**A VH/VL binder on a helical repeat surface**

The binder covers a patch of the target where the exposed faces of several helices meet the loops that join them. The target is a HEAT repeat domain-containing protein from Nocardioides, and the chain shown may be one domain of it. All structures and binding outcomes described here are computed from models of the complex, not measured.

Target: MPQRGHADVRMLMPRVGQDDGVTEETWEDRVAEAQMLAAKAGAAGADAQLVALLLDSDDTAVTLRTALALLEQRTPSALRVVVAAAASADENQGDWLGDAVNWFRASSLGNDDEFLRKTLGALAQDPDEDCALAARELAVWSGLV

Starting binder, VH then VL: VH: QVQLVQSGGGLVKPGGSLRLSCAASGFTFSTYAMSWIRQAPGKGLEWVSDIDADGTNKEYADFVKGRLTISRDNVKNSMYLHMNSLRVEDTAVYYCARSINGFEVWGQGTLVTVSA VL: EIVMTQSPGTLSLSPGETATLSCRASQMSGTSSNAWYQQRRGQAPRLLIYGHNRRFTDTPDRFRGSGSGTDFILTISRLEPEDFAVYYCQYVSSSPTTFGQGTKLEIK

The predicted pose of the binder on its target:
Amino acid sequence: MPQRGHADVRMLMPRVGQDDGVTEETWEDRVAEAQMLAAKAGAAGADAQLVALLLDSDDTAVTLRTALALLEQRTPSALRVVVAAAASADENQGDWLGDAVNWFRASSLGNDDEFLRKTLGALAQDPDEDCALAARELAVWSGLV
Amino acid sequence: QVQLVQSGGGLVKPGGSLRLSCAASGFTFSTYAMSWIRQAPGKGLEWVSDIDADGTNKEYADFVKGRLTISRDNVKNSMYLHMNSLRVEDTAVYYCARSINGFEVWGQGTLVTVSA
Amino acid sequence: EIVMTQSPGTLSLSPGETATLSCRASQMSGTSSNAWYQQRRGQAPRLLIYGHNRRFTDTPDRFRGSGSGTDFILTISRLEPEDFAVYYCQYVSSSPTTFGQGTKLEIK
């Protein structure tokens, strides 16, 4: 897929009154943002932005790829962010979050299954019932239990 | 259930020091970012500081840099705000908060009064 | 620095009416995550809305968030007596986190 540089040659563009030149943020732009934020999982502003991206209302490709970027961090706090989104996800988003776990497992040939079982298992026993339920559902969906 | 219980406030003279504490229970503390927010009497909410889940990254509002220090102890499930060189304008109720979907859980607030 | 501006500063209404509160960020910074908080007199704030339109746990259905970009709206339908409080918006992005100055919803 061709890559296009995003040099902002529009910095000196005219003010209000032009109907052309409106640039929509694309799903690819939101995925790139998610990939940058995933390394900061566990931080206040970053976690909230990541949950918003996991629950993207316009495109489940953003949901899937944000979840994958978080899973690739291989940290409990990144997985906690995925679980937080799963607790609030609609049925379609929930399916894509589960698919992300399955894609991650497949791409690592099961080498990350122990991490996922341990971390989701710990979150499934979290005294916070909303966290615990979401973690259990995600583990069942993905076949880890 | 999920709880944040605060302590450590009080009355102090300008230039003085205090340590505020925030004890967490009912959740896996080490997986959440934590924050301090303050509210001066009759005023709005002001963000003070954030600390990430593992404590390695800390952020501060400009008006408190160099005087306040955030820390956490993930073994004791506690967060702290170390306050030095306090000024009268630091007088406020200080709240700790758990963060993932914004500030979901708040402590009860601790009053800090800085007065001559 | 992102400045959050809420309007109106004070809104006087009666129970049963609908309140509309506005919040505007001075600029965008990545994917925004807008949140709304309620603070009743003498209490800590509580989260009502996150992700600009998602109700937090135990937030009644009459609270609805909307908006995009830099413009966010909180709508409170069928006002109850307990809804008369101060409301804060938050633009959540990279640090620093920014609150609006508040909207006081008071009984007419």

Residues are numbered sequentially along each chain, so the numbers differ from standard antibody schemes. Binder residues carry the label VH or VL.

The target patch has three parts. Small residues, G42, A43 and A44, form a shallow floor under the middle of VH. A helix presents R80, V81 and A84 to the heavy chain, with acidic D126 and D128 on a loop nearby. Toward VL lie E33, Q49, L53, L55 and S88. In the starting model, VH R98 forms a salt bridge with target D128, VH Y32 stacks against and hydrogen-bonds to target R80, and VH I100 sits among R80, V81 and A84. VL T31 reaches target E33, Q49 and L53, while VL Y50 and VL R54 hold the S88 and L55 end.

The first design combines VH T28H in CDR-H1 with VL G30N in CDR-L1. VH T28 hydrogen-bonds to target D126 through both backbone and side chain; VL G30 only grazes target E33 and Q49. Following these two substitutions, the binder is predicted to bind the target far more weakly. The model offers no dependable placement for either new residue, so the contacts cannot explain the loss. The starting binder remains the template.

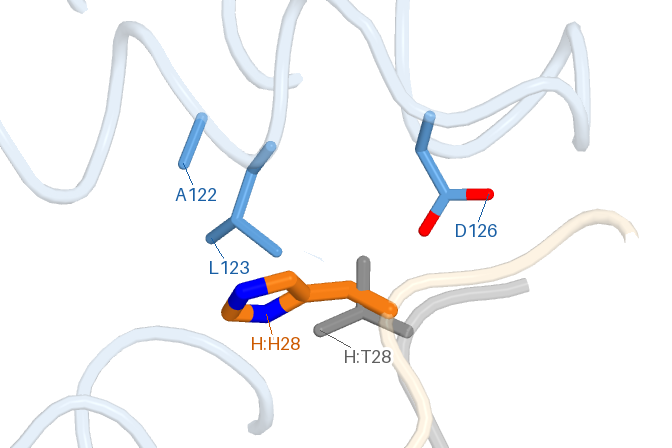
Close-up of VH T28H, with the old side chain in gray, the new one in orange and target residues A122, L123 and D126 in blue. Dashes in these pictures mark polar contacts in a single prediction; a bond that most other predictions lack is treated as absent in the text.

The next design works on the light chain alone: VL G30F and VL S32G in CDR-L1, and VL V92Y in CDR-L3. In the template, VL G30 lightly meets target E33 and Q49, VL S32 lightly meets A52, and VL V92 rests on G45 and A48. This variant is predicted to bind the target less tightly than the template. VL F30 now lies against target E25, VL Y92 keeps A48 but not G45, and the neighboring VL T31 loses its hydrogen bonds to E33. A large aromatic ring beside a charged glutamate is probably a poor match, though the three changes are not separated. The template is unchanged.

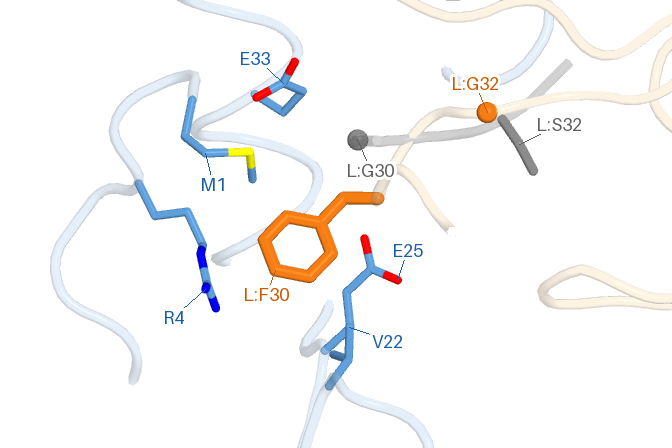
Close-up of VL G30F and VL S32G, with target residues M1, R4, V22, E25 and E33.

VH Y32K and VH I100V come next. VH Y32, in CDR-H1, packs on target R80 and hydrogen-bonds to it. VH I100, in CDR-H3, fills the space beside R80, V81 and A84 and shares a backbone hydrogen bond with A48. Consider the pair together: it is predicted to worsen binding greatly. The complex is not modeled reliably, so no new contacts can be read. One likely factor is that lysine brings a positive charge toward the already positive R80. The template stands.

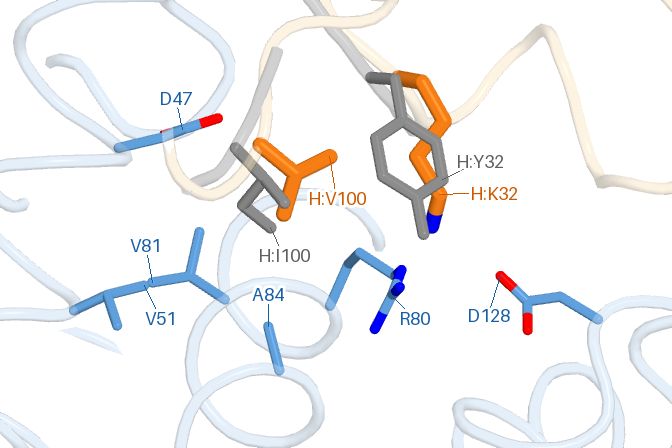
Close-up of VH I100V and VH Y32K laid onto the earlier design's pose, with target residues D47, V51, R80, V81, A84 and D128.

Three heavy-chain substitutions follow: VH F27N and VH A33H in CDR-H1, and VH R98Q in CDR-H3. VH F27 makes slight contact with target D126, P127 and D128, VH A33 sits on A43 and A44, and VH R98 pairs with D128. Following this trio, the binder is expected to bind the target far more weakly. Again the model settles on no trustworthy pose. Glutamine is uncharged and cannot form the salt bridge with D128, which may account for part of the loss. The design is set aside.

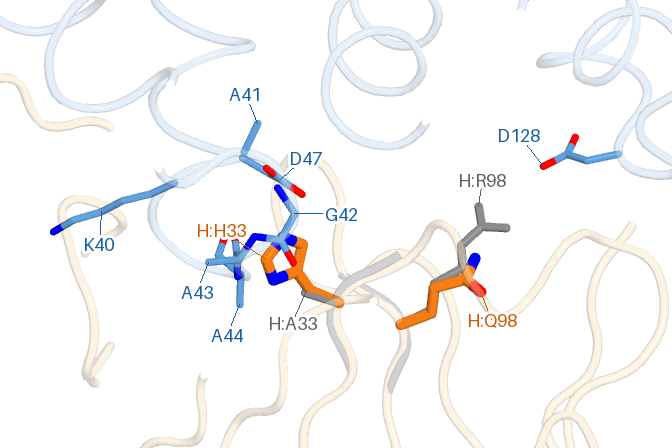
Close-up of VH A33H and VH R98Q laid onto the earlier design's pose, with target residues K40, A41, G42, A43, A44, D47 and D128.

Another design joins VH A53S in CDR-H2, VH N101F in CDR-H3 and VL T31I in CDR-L1. VH A53 shares a backbone hydrogen bond with target G42, VH N101 only brushes V51, and VL T31 hydrogen-bonds to E33 and Q49 while resting on L53. This variant is predicted to bind the target more tightly than the template. VH S53 keeps the G42 bond and adds one to S77; VH F101 packs on V51 and A84; VL I31 packs on R30, E33 and L53, giving up the hydrogen bonds to E33 but keeping its backbone bond to Q49. Added nonpolar contact probably helps, although no single change can claim the gain. All three are carried forward, and this design becomes the template.

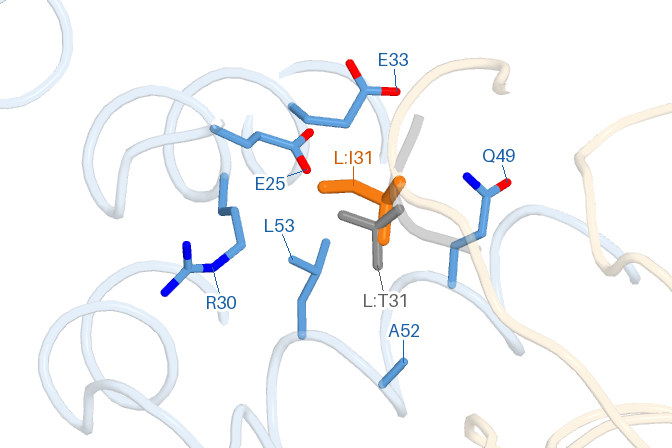
Close-up of VL T31I, with target residues E25, R30, E33, Q49, A52 and L53.

VL G30R, VL R54N and VL S93R are then placed on the new template. VL G30 lies loosely near target E25, VL S93 near G45 and Q49, and VL R54, in CDR-L2, packs on L55 and hydrogen-bonds to its backbone. Consider this combination: it is predicted to worsen binding greatly. No reliable pose emerges to show where the new side chains go. Asparagine is much shorter than arginine and may not reach L55, but the two added arginines could matter as well. The template is kept.

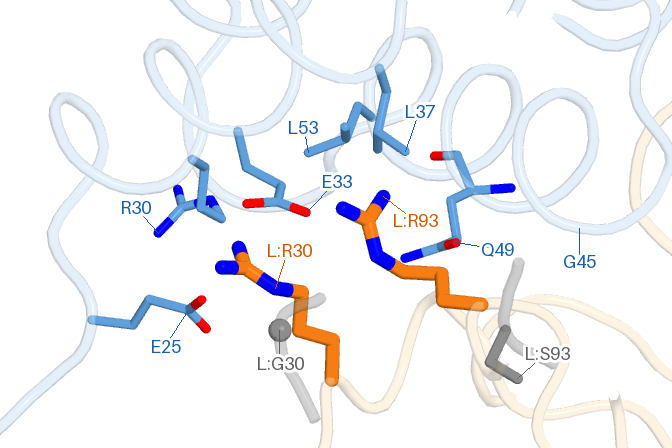
Close-up of VL G30R and VL S93R laid onto the earlier design's pose, with target residues E25, R30, E33, L37, G45, Q49 and L53.

VH T31S and VL R54S form the next pair. VH T31, in CDR-H1, packs on target P76 and R80 and hydrogen-bonds to R80; VL R54 holds L55 as before. Following these substitutions, the binder is predicted to bind the target more weakly. VH S31 still packs on R80 but loses P76 and the hydrogen bond, and VL S54 has no lasting contact with the target. The short serine at VL 54 likely cannot replace arginine's reach. A few new contacts elsewhere, including VH F101 on S88, do not offset the predicted loss. The template does not change.

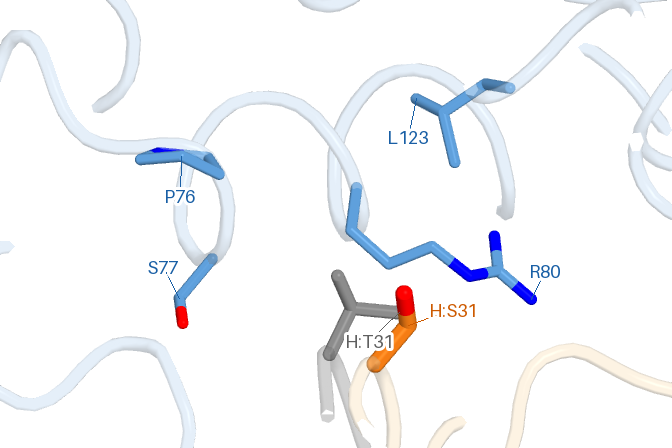
Close-up of VH T31S, with target residues P76, S77, R80 and L123.

VH S53N and VL S93V are tested together. VH S53 contacts target G42 and hydrogen-bonds to S77; VL S93 lies at the margin near G45 and Q49. This variant is predicted to bind the target less tightly than the template. Yet VH N53 retains every listed contact of the serine, and VL V93 touches the same residues as before. The one recorded loss is the backbone hydrogen bond from VL I31 to Q49, which is thin evidence for a cause. The template stays in place.

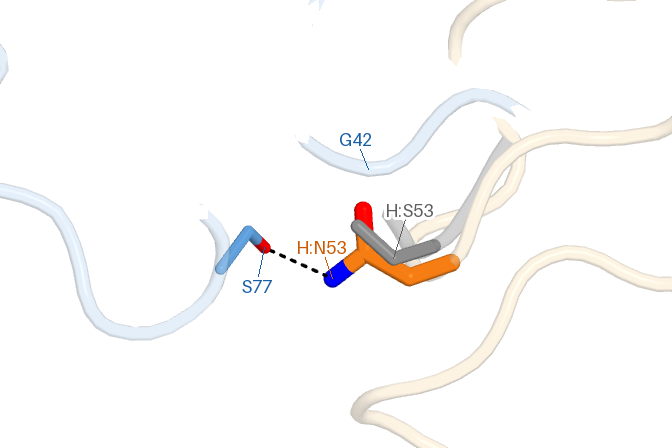
Close-up of VH S53N, with target residues G42 and S77.

The next design carries VH T28I, VH A33V and VL I31T. VH T28 hydrogen-bonds to target D126, VH A33 sits on A43 and A44, and VL I31 packs on R30, E33 and L53. Consider the three together: they are predicted to worsen binding greatly. VH I28 only skims D126 and its neighbors, VH V33 spreads onto G42 as well, and VL T31 keeps L53 and the bond to Q49 but not the packing on R30 and E33. Isoleucine's nonpolar side chain cannot hydrogen-bond to the acidic D126, a plausible contributor. The design is not adopted.

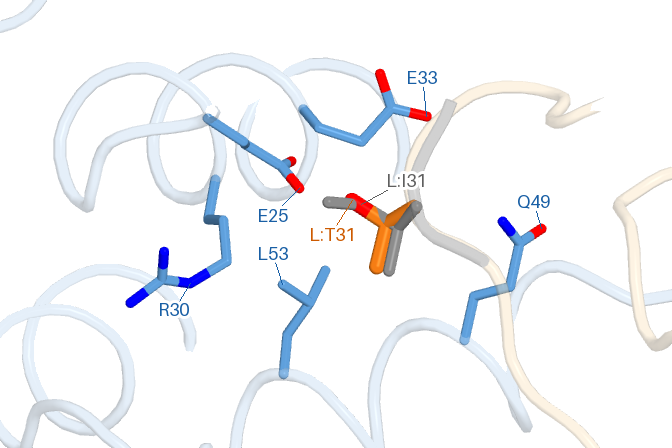
Close-up of VL I31T, with target residues E25, R30, E33, Q49 and L53.

VH F27Y and VH A33G return to CDR-H1. VH F27 lies lightly against target D126, P127 and D128, and VH A33 packs on A43 and A44. Following these changes, the binder is predicted to bind the target more weakly. VH Y27 no longer meets D128, while VH G33 gains a backbone hydrogen bond with G42 but loses its packing on the two alanines. Glycine has no side chain to fill that spot, which may outweigh the added bond. The template is retained.

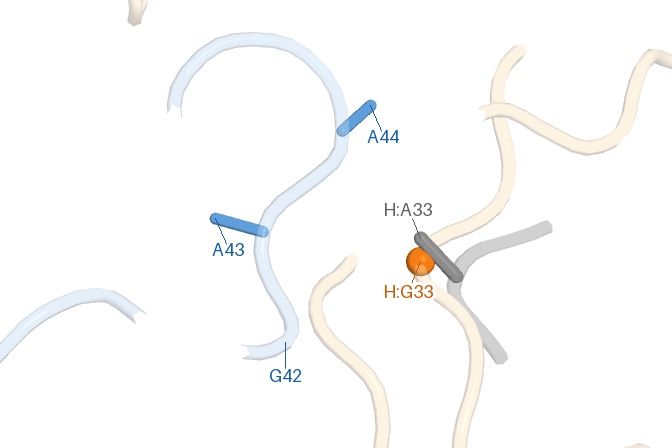
Close-up of VH A33G, with target residues G42, A43 and A44.

VH S35L, at the edge of CDR-H1, is paired with VL V92S in CDR-L3. VH S35 just meets target A44, and VL V92 makes light contact with G45, A48 and Q49. This variant is predicted to bind the target about as tightly as the template. VH L35 packs more fully on A44, whereas VL S92 keeps only a faint touch on Q49. The nonpolar gain on one side may balance the loss on the other. With no predicted advantage, the substitutions are not carried forward.

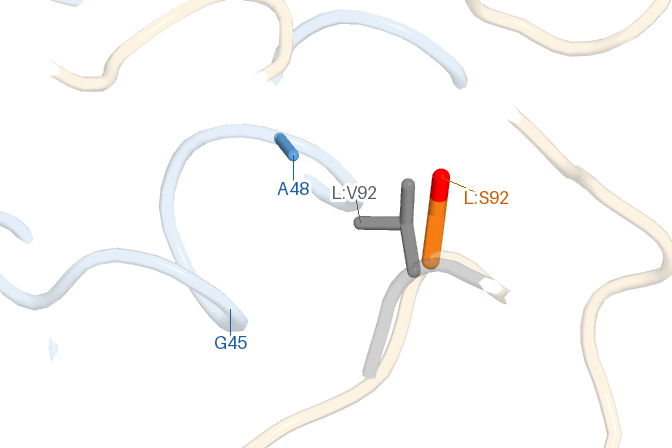
Close-up of VL V92S, with target residues G45 and A48.

VL I31K and VL Y50D both fall on the light chain. VL I31 packs on target R30, E33 and L53, and VL Y50, a framework residue, hydrogen-bonds to S88. Consider this pair: it is predicted to worsen binding greatly. VL K31 makes only light contact where isoleucine packed, and VL D50 has no lasting partner. VL R54 also loses its hydrogen bond to the backbone of L55. Aspartate is far smaller than tyrosine and probably falls short of S88. The template holds.

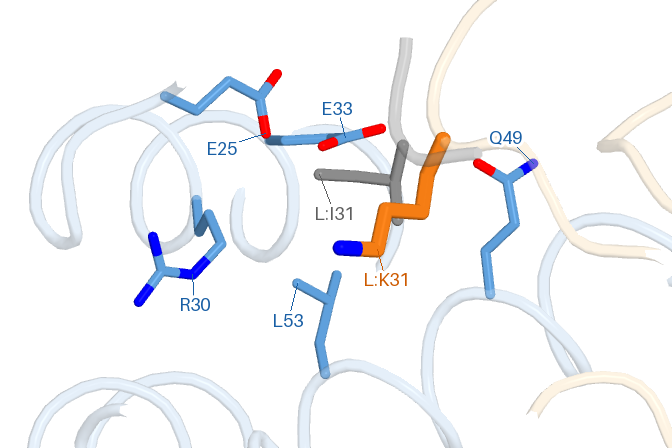
Close-up of VL I31K, with target residues E25, R30, E33, Q49 and L53.

VH D52S in CDR-H2 and VL S33I in CDR-L1 are introduced together. VH D52 packs on target A43, and VL S33 slightly touches A52. Following these substitutions, the binder is predicted to bind the target more strongly. VH S52 still packs on A43, while VL I33 packs on both Q49 and A52. The larger nonpolar side chain at VL 33 likely contributes, though the removal of the VH charge is not tested separately. Both changes are kept, and this design is the new template.

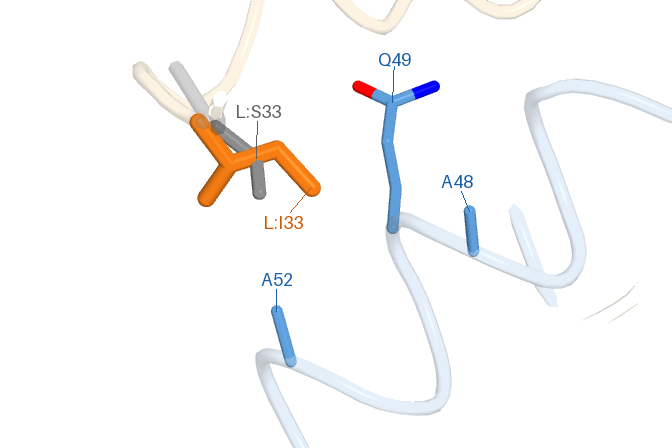
Close-up of VL S33I, with target residues A48, Q49 and A52.

VL G30I and VL S93G revisit two marginal positions. VL G30 lightly touches target E33 and Q49; VL S93 lightly touches A44, G45 and Q49. This variant is predicted to bind the target about as tightly as the template. VL I30 now packs on R30 and E33, and VL G93 gives up A44. The extra contact brings no predicted gain, perhaps because a nonpolar side chain gets little from two charged neighbors. The template remains as it was.

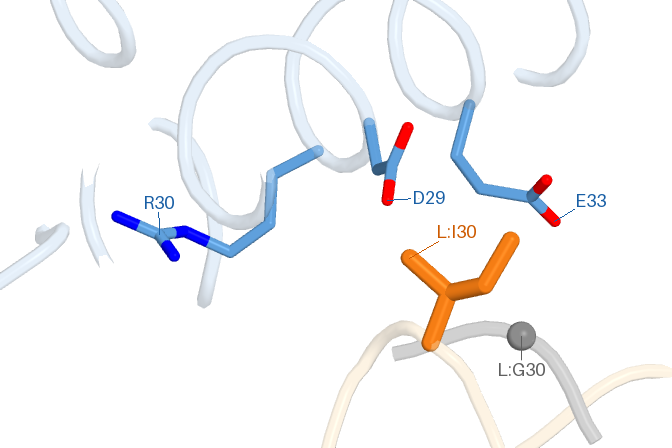
Close-up of VL G30I, with the old binder laid onto the new pose and target residues D29, R30 and E33.

VH T31G and VL S32G are the next substitutions. VH T31 packs on target P76 and R80 and hydrogen-bonds to R80, whereas VL S32 has no lasting contact with the target. Consider the two glycines together: they are predicted to improve binding. VH G31 gives up the packing but hydrogen-bonds to R80 through its backbone; VL G32 still touches nothing steadily, and VL I33 loses A52. The contacts, fewer overall, do not explain the gain. Both substitutions are carried forward.

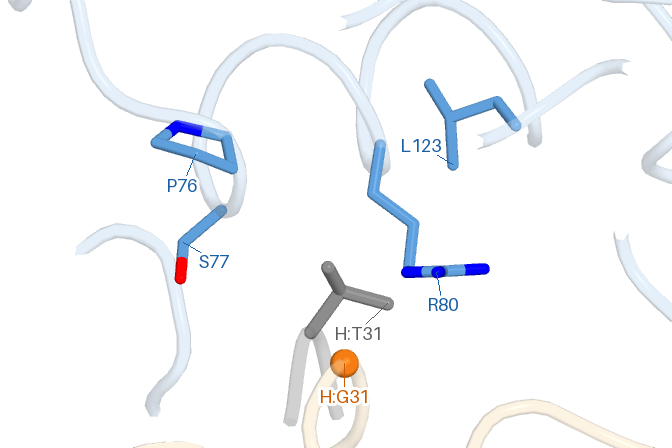
Close-up of VH T31G, with target residues P76, S77, R80 and L123.

This last design is the overall best, and it is predicted to bind far more strongly than the starting binder. It differs by VH T31G, D52S, A53S and N101F, and by VL T31I, S32G and S33I.

Final binder, VH then VL: VH: QVQLVQSGGGLVKPGGSLRLSCAASGFTFSGYAMSWIRQAPGKGLEWVSDISSDGTNKEYADFVKGRLTISRDNVKNSMYLHMNSLRVEDTAVYYCARSIFGFEVWGQGTLVTVSA VL: EIVMTQSPGTLSLSPGETATLSCRASQMSGIGINAWYQQRRGQAPRLLIYGHNRRFTDTPDRFRGSGSGTDFILTISRLEPEDFAVYYCQYVSSSPTTFGQGTKLEIK

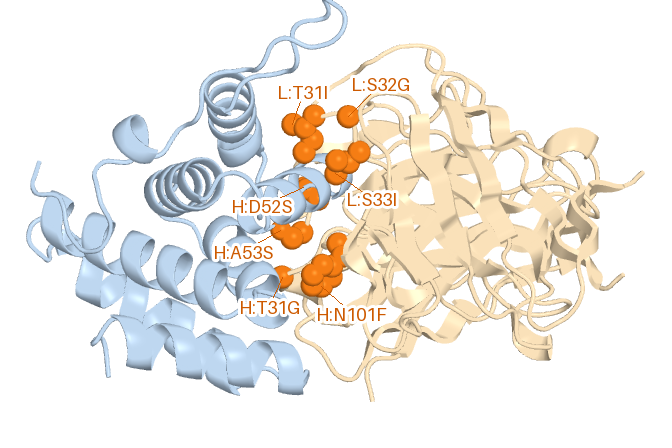
The whole final complex, with the target in pale blue, the binder in pale orange and the side chains that differ from the start as orange spheres.

What this target wants, as far as the predictions show, is a heavy chain matched to its charges and a light chain that offers nonpolar bulk in the right places. On VH, they favor keeping T28 for D126, R98 for D128, and aromatic Y32 against R80, without a second positive charge there. Alanine at VH 33 suits the small-residue floor: glycine, valine and histidine all appear in weaker designs, always with other changes. Isoleucine at VH 100 and phenylalanine at VH 101 cover the nonpolar ground around V51, V81 and A84. Serine fits at VH 52 and VH 53, and glycine at VH 31 is favored for reasons the contacts leave open.

On VL, the predictions favor isoleucine at 31 and 33, near Q49 and L53; threonine or lysine at 31 accompanies large predicted losses. Tyrosine at 50 and arginine at 54 look worth keeping for S88 and L55, since shorter replacements lose those contacts where a pose can be read. Positions 30 and 93 give little return: isoleucine at 30 with glycine at 93 is neutral, while arginine at both, alongside a change at 54, is strongly disfavored. Because most substitutions were tested in company, these are preferences to test one at a time, not settled rules.